Client: The site is a helical surface where greasy side chains lie among charged ones, so a binder must cover the former without stranding the latter. The target is a DUF222 domain-containing protein from Kaistia: MQFGPALPESNFLNHAEDLALLLETLPHRLDLVDSALAWRPEHRRQALASAAGHRDRVRLDRLASEIDRQASSAQDAVREAVRAGKLDLLWPIAALARSEIRPVIAKARDAIARSAPPEETRTERVAPDEPHVPLARSA

The starting nanobody, numbered sequentially rather than by an antibody scheme, is: QLQLVESGGGLVQAGGSMRLSCAASGTISPVSMGWHRQAPGKQRELVAKIFLSTITYDDSVKGRFTISRDNTKNTVYLQMNSLKVEDTAVYYCAAVGEDSFGDLYWGQGTQVTVSS

Predicted structure:
């Protein structure tokens, strides 16, 4: 099993990226519609806000809320396209995931990286050991 | 392939109202239209969007702003009521085309300034 000690905020963001990837894949993989619709927000999104320094907690909470709203909106759009028999509209939905969901995830990752606790409070952290192999390489 | 033109911005007193319009033109039809805003020193954020019959609002504007669309004119409107100073921003129209495999199309933005 290849899970290292992932930070809780990484799990939240990785979970959001899984939805973005599912949505982007739907036009080519209609069999994944049920998986995209079954996705649910990570319950402990407060871990995202708690990872920030004092100054950025409100911003990270807002970004996490935006991720959840965008995800729910995309799922509603998928339901509507399927109900209406307009599966060609999965292409614009995929475009919206790439253009509206992924940037919010990226903003949240950047905010966490800038808000990391000072190095003194993390003296045992060995600098170079990034866990590899996130499930989908978010580049 | 899509061009977006915003109109309707300007200066308004807190508590007031303002309506923004965004007309899309080009060789393809938009299937999603909406509004983002960027306040000075802040990142651009979604305000509201329409895709098919699905409408999404940011929590900070829900109940005060109403998005609507005229599909015969490819135009989206944002009615902004009970405006607050924190609504001050450049408002950008955004759209996704019916054949889009790429990014959103963006307008040039219109300034909305709410004075106390």
């Amino acid at each position: 099993m290849q899970f290292g000690p992932a930070l809780p905020e990484s799990n939240f963001l990785n979970h959001a990226e899984d939805l973005a990837l599912l949505l982007e894949t739907l036009p080519h993989r209609l069999d994944l519609v049920d998986s995209a619709l079954a996705w649910r927000p990570e319950h402990r999104r407060q871990a995202l806000a708690s990872a920030a320094g004092h100054r950025d907690r409100v911003r990270l909470d807002r970004l996490a809320s935006e991720i959840d709203r965008q995800a729910s909106s995309a799922q509603d759009a998928v339901r509507e396209a399927v109900r209406a028999g307009k599966l060609d509209l999965l292409w614009p939905i995929a475009a919206l995931a790439r253009s509206e969901i992924r940037p919010v995830i990226a903003k949240a990752r950047d905010a966490i990286a800038r808000s990391a606790p000072p190095e003194e409070t993390r003296t045992e952290r060995v600098a170079p050991d990034e866990p590899h192999v996130p499930l989908a390489r978010s580049a | 392939q899509l061009q977006l033109v915003e109109s309707g911005g300007g200066l308004v007193q807190a508590g007031g109202s303002m309506r923004l319009s965004c007309a899309a033109s080009g060789t393809i039809s938009p299937v999603s239209m909406g509004w983002h805003r960027q306040a000075p020193g802040k990142q651009r954020e979604l305000v509201a969007k329409i895709f098919l019959s699905t409408i999404t609002y940011d929590d900070s504007v829900k109940g005060r702003f109403t998005i609507s669309r005229d599909n015969t004119k490819n135009t989206v409107y944002l009615q902004m009521n009970s405006l607050k100073v924190e609504d001050t921003a450049v408002y950008y129209c955004a759209a996704v085309g019916e054949d889009s495999f790429g990014d959103l199309y963006w307008g040039q933005g219109t300034q909305v300034t709410v004075s106390s």

Consultant: Every structure and binding effect here is predicted; none is measured. The binder's CDR2 faces target A77, E80, L89 and L96, while CDR3 lies along target W91, P92 and S99.

Client: How does mutating the binder from L to F at position 52 change binding?

Consultant: It is predicted to erode binding. In CDR2, L52 rests against target E80 and L89. The ring may fit poorly there, though the variant has no reliable pose.

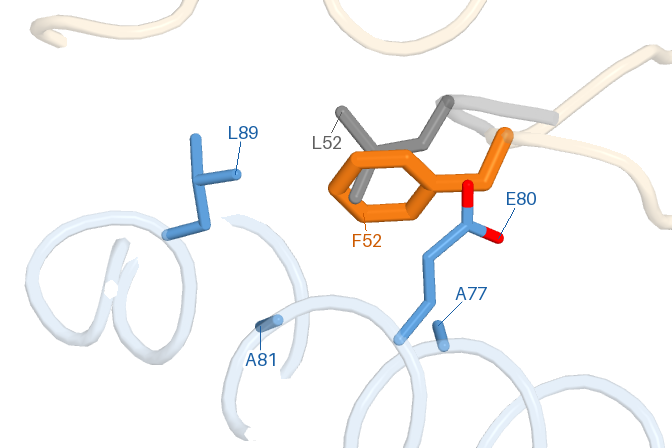
L to F at position 52, with the old side chain gray, the new one orange, and target A77, E80, A81 and L89 blue. These views use one predicted model apiece and draw its polar contacts as dashes; the text goes by what most predictions agree on, which may be fewer bonds.

Client: Does S to A at position 32, with S to D at position 53, enhance binding?

Consultant: No, predicted binding falls. S32 in CDR1 only grazes target L96, while S53 in CDR2 hydrogen-bonds to target E80. Aspartate could repel that glutamate, but the pose is uncertain and neither mutation is isolated.

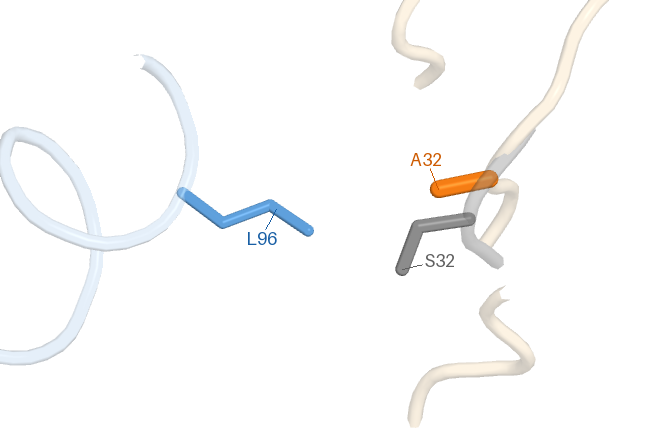
S to A at position 32, with target L96.

Client: What is your best estimate for F to I at position 51?

Consultant: Stronger binding, by this estimate, making it the current lead. This CDR2 residue keeps target A77 and L96 but gives up P92 and I93, while binder L52 gains target A77. A smaller hydrophobe may let the loop settle better.

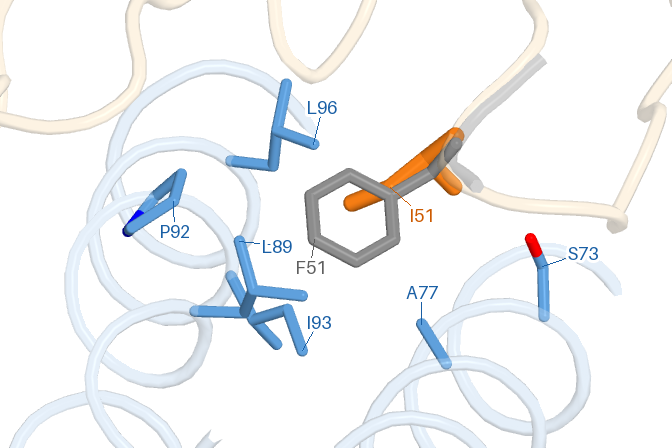
F to I at position 51, with target A77, P92, I93 and L96.

Client: What follows from T to I at position 54 plus D to E at position 103?

Consultant: Predicted binding stays about level, so neither is kept. In CDR2, I54 adds target A77 to S73 and D76, while CDR3 residue 103 loses its salt bridge to target R98. The effects may cancel.

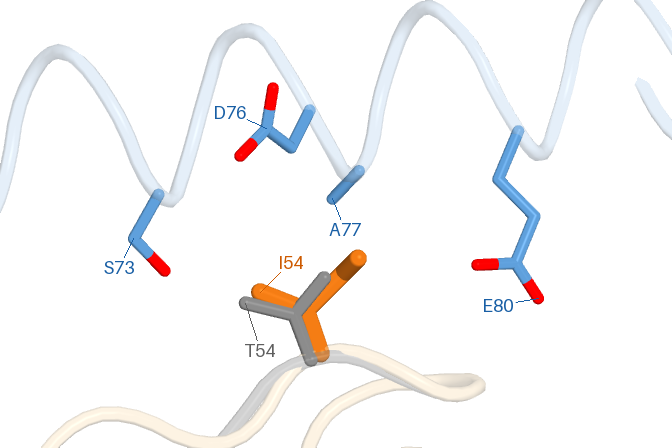
T to I at position 54, with target S73, D76 and A77.

Client: Does I to V at position 51, with S to R at position 100, improve binding?

Consultant: Yes, in the prediction, and this becomes the current lead. V51 keeps target L96 but releases A77. In CDR3, R100 lies against target W91, which serine only brushed. Binder T56 loses its hydrogen bond to target S73, and binder F101 leaves W91. Neither mutation can take sole credit.

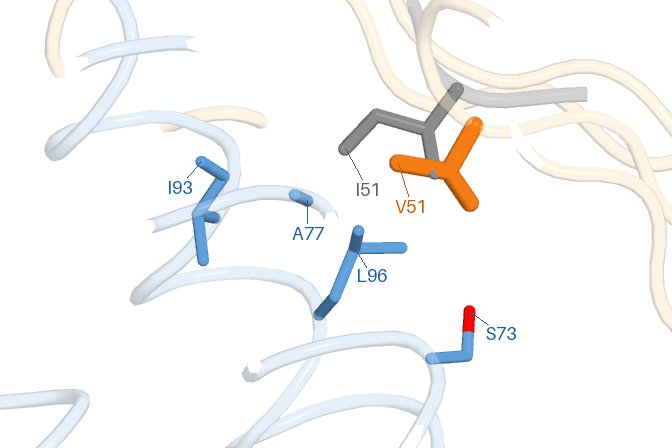
I to V at position 51, with target A77 and L96.

Client: Your estimate for K to T at position 49 together with T to E at position 54?

Consultant: Much weaker predicted binding, with no dependable pose. In CDR2, K49 hydrogen-bonds to target Q70 and pairs with target E100, while T54 touches target D76. Removing a positive charge and adding a negative one near these acids could both hurt.

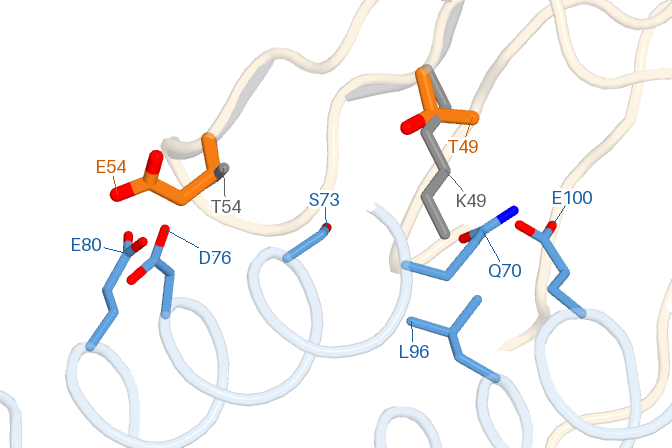
K to T at position 49 and T to E at position 54, overlaid on the earlier pose, with target Q70, D76 and E100.

Client: What does T to Y at position 54 do alone?

Consultant: It sharply erodes computed binding. Tyrosine may be too bulky where threonine meets target D76, although no trustworthy pose confirms that.

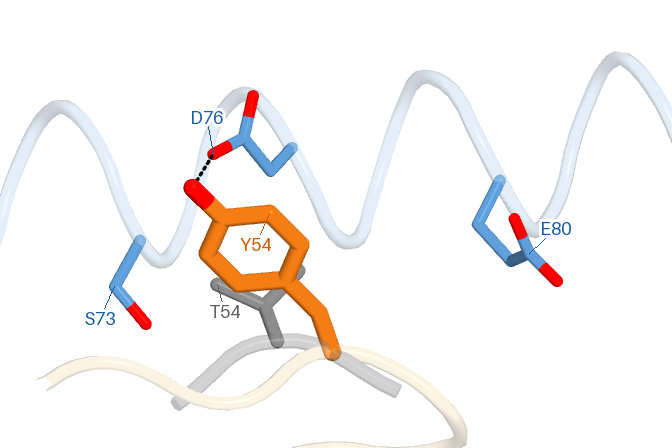
T to Y at position 54, with target S73, D76 and E80.

Client: Does V to K at position 51 enhance binding?

Consultant: No, expected binding drops steeply, and the design cannot be placed reliably. Valine sits against target L96, where burying a charge would probably be costly.

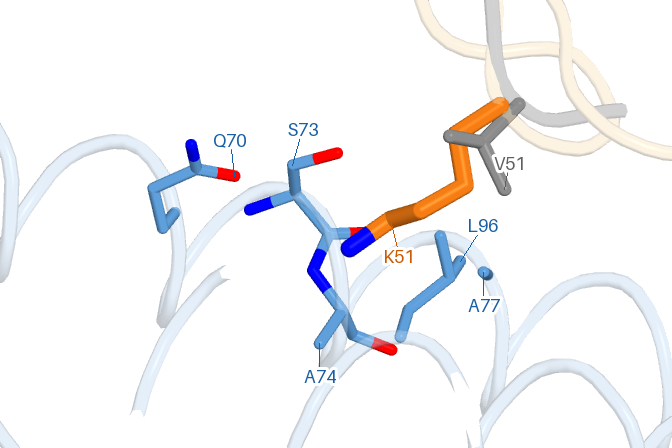
V to K at position 51, overlaid on the earlier pose, with target S73, A77 and L96.

Client: Would E to W at position 98 strengthen, weaken or preserve binding?

Consultant: Weaken it greatly, by this estimate. E98 in CDR3 only skims target L89 and P92, and the variant's placement is unresolved, so contacts don't explain the loss.

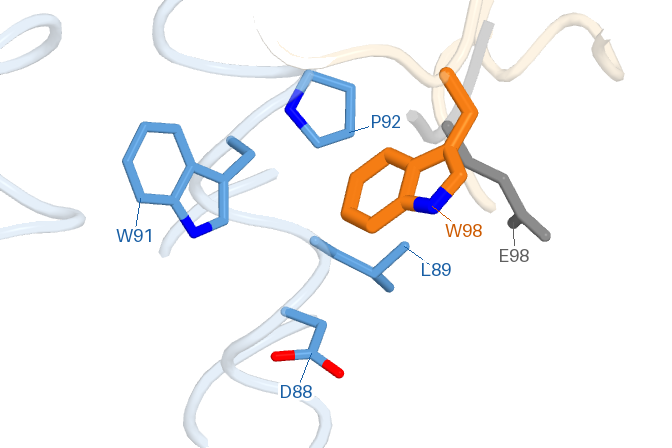
E to W at position 98, with target D88, L89, W91 and P92.

Client: Briefly, how does L to K at position 52 affect binding?

Consultant: Modelled binding erodes badly. Leucine nestles against target A77, E80 and L89, while lysine yields no convincing pose. Despite the nearby acid, this spot seems to favor nonpolar packing.

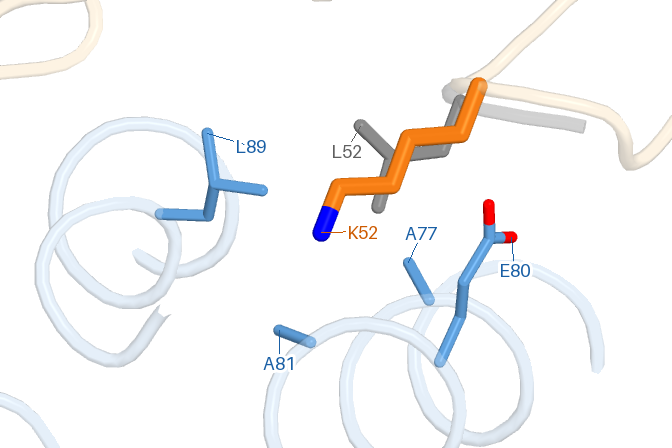
L to K at position 52, overlaid on the earlier pose, with target A77, E80 and L89.

Client: Is binding enhanced by V to W at position 51?

Consultant: No, it is predicted to be far weaker, with no settled pose. Tryptophan probably overfills the space beside target L96, consistent with isoleucine outperforming phenylalanine.

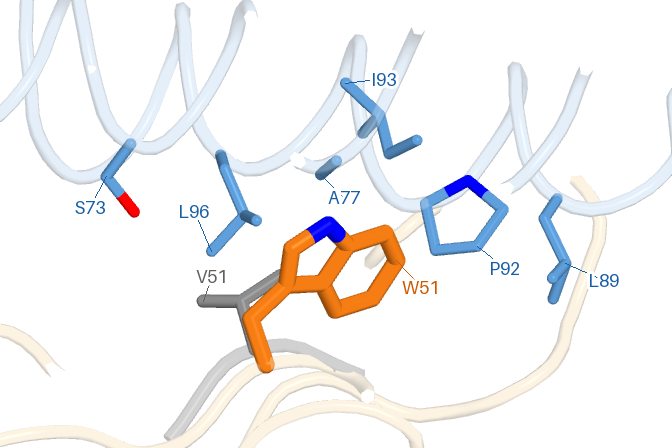
V to W at position 51, overlaid on the earlier pose, with target A77, P92, I93 and L96.

Client: What would you expect from F to Y at position 101?

Consultant: Preserved binding, by this estimate, so the current lead stands. In CDR3, phenylalanine hardly reaches target A95 and R98; the tyrosine variant makes a backbone hydrogen bond to R98. Binder Q43 and E98 also gain target R59 and L89 respectively, without evident benefit.

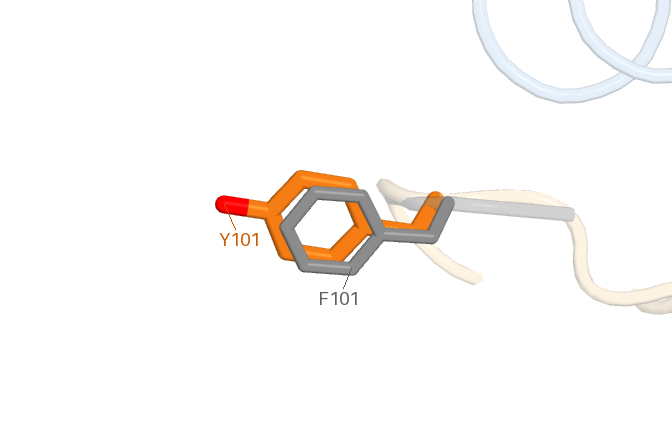
F to Y at position 101, with no target residue close enough to draw.

Client: How does R to W at position 100 change things?

Consultant: It erodes predicted binding. Both side chains lean on target W91, and binder E98 gains target L89, so lost contacts aren't the explanation. Arginine's charge or flexibility may matter.

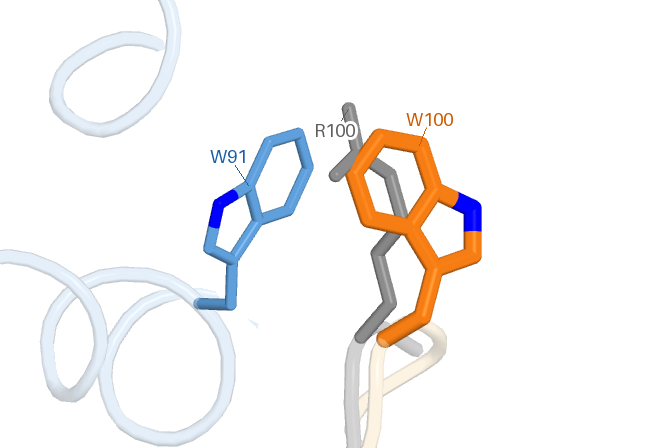
R to W at position 100, with target W91.

Client: Does L to G at position 52 enhance binding?

Consultant: No, computed binding is greatly reduced and the pose is uncertain. Glycine has no side chain to cover target A77, E80 and L89, and may also loosen the loop.

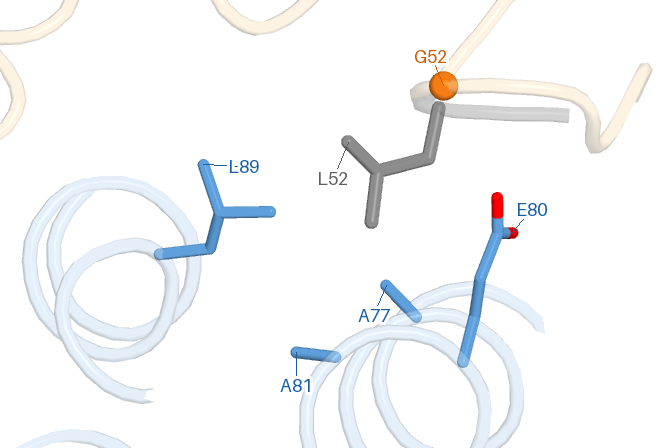
L to G at position 52, overlaid on the earlier pose, with target A77, E80 and L89.

Client: Your best estimate for V to F at position 96?

Consultant: Weaker binding is predicted. This CDR3 residue keeps target L96 but trades P92 for A95 and S99. The ring reaches further, yet apparently fits less well.

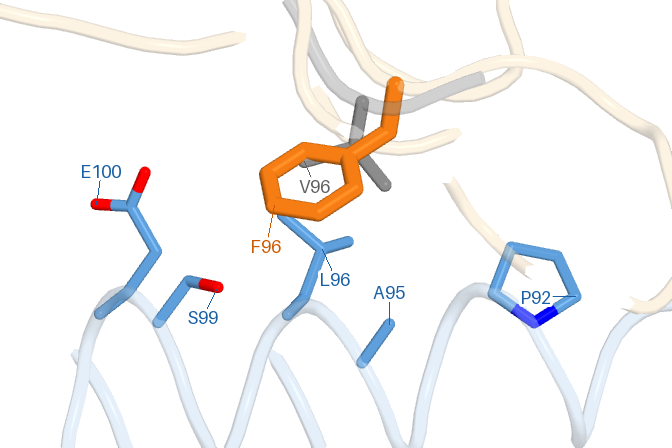
V to F at position 96, with target P92, A95, L96 and S99.

Client: What is the effect of E to T at position 98?

Consultant: A large loss of modelled binding. Both residues make only glancing contact with target L89 and P92, leaving the cause unclear. Since tryptophan also fares badly, glutamate may support loop shape or charge balance.

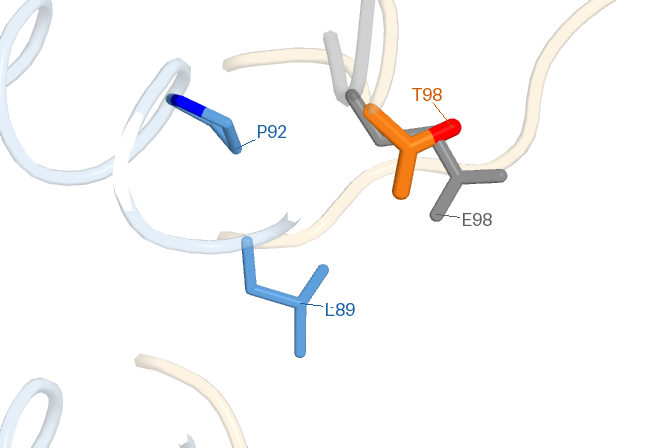
E to T at position 98, with target L89 and P92.

Client: Does R to L at position 100 improve binding?

Consultant: No, expected binding declines. Leucine scarcely reaches target W91, which arginine lies against. Together with the tryptophan result, this suggests hydrophobicity alone cannot replace arginine.

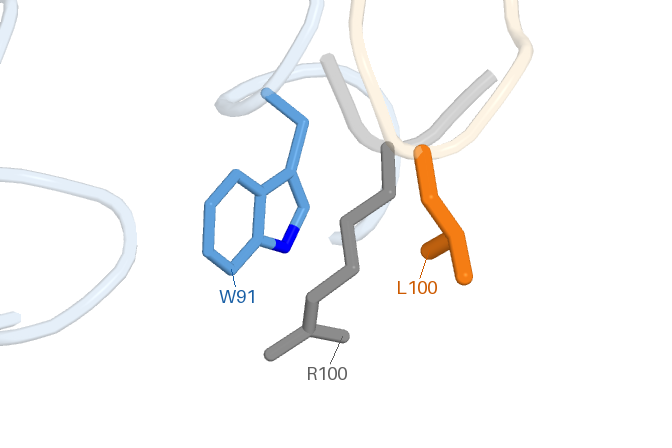
R to L at position 100, with target W91.

Client: Would G to A at position 97 strengthen, weaken or preserve binding?

Consultant: Strengthen it greatly, by this estimate, making it the current lead. Either residue merely brushes target P92. Binder Q43 gains a hydrogen bond to target R59, binder E98 gains target L89, and binder V96 loses P92. The same gains accompany tyrosine at 101 without benefit, so alanine may instead act by stiffening CDR3.

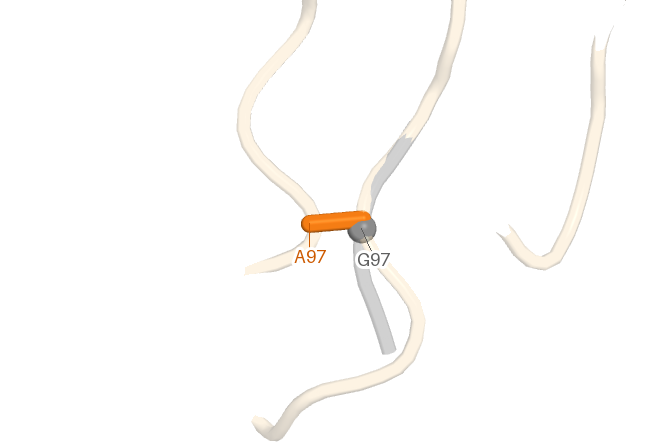
G to A at position 97, with no target residue close enough to draw.

Client: Which design is best overall?

Consultant: The one carrying V51, A97 and R100. It has a confidently modelled interface and is predicted to bind far better than the start: QLQLVESGGGLVQAGGSMRLSCAASGTISPVSMGWHRQAPGKQRELVAKIVLSTITYDDSVKGRFTISRDNTKNTVYLQMNSLKVEDTAVYYCAAVAEDRFGDLYWGQGTQVTVSS

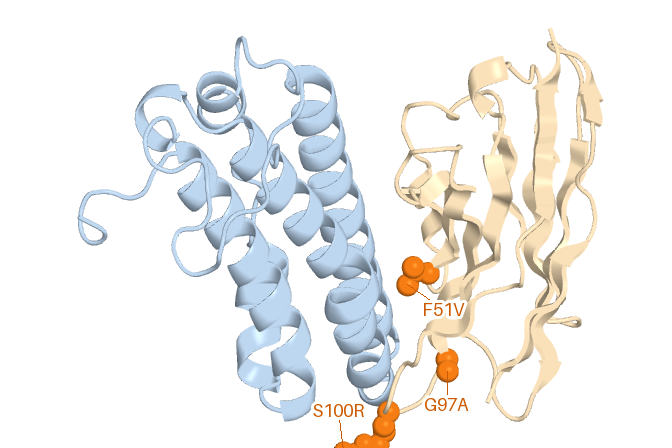
The final complex, with the target pale blue, the binder pale orange, and side chains differing from the start as orange spheres.

Client: So what does this target want from a binder?

Consultant: The predictions favor modest aliphatic side chains against its hydrophobic patch: valine or isoleucine at 51 and valine at 96 on target L96, and leucine at 52 on target A77 and L89. Polar partners surround them, with binder K49 bonding to target Q70, binder S53 to target E80, and binder D58 and D59 pairing with target R69. In CDR3, they favor alanine at 97, glutamate at 98, and arginine at 100 against target W91.

They disfavor aromatic bulk at binder positions 51, 52, 54, 96, 98 and 100, lysine at 51 or 52, and glycine at 52. Acids at 53 or 54, facing the target's own acids, also look risky, though that evidence comes only from paired mutations.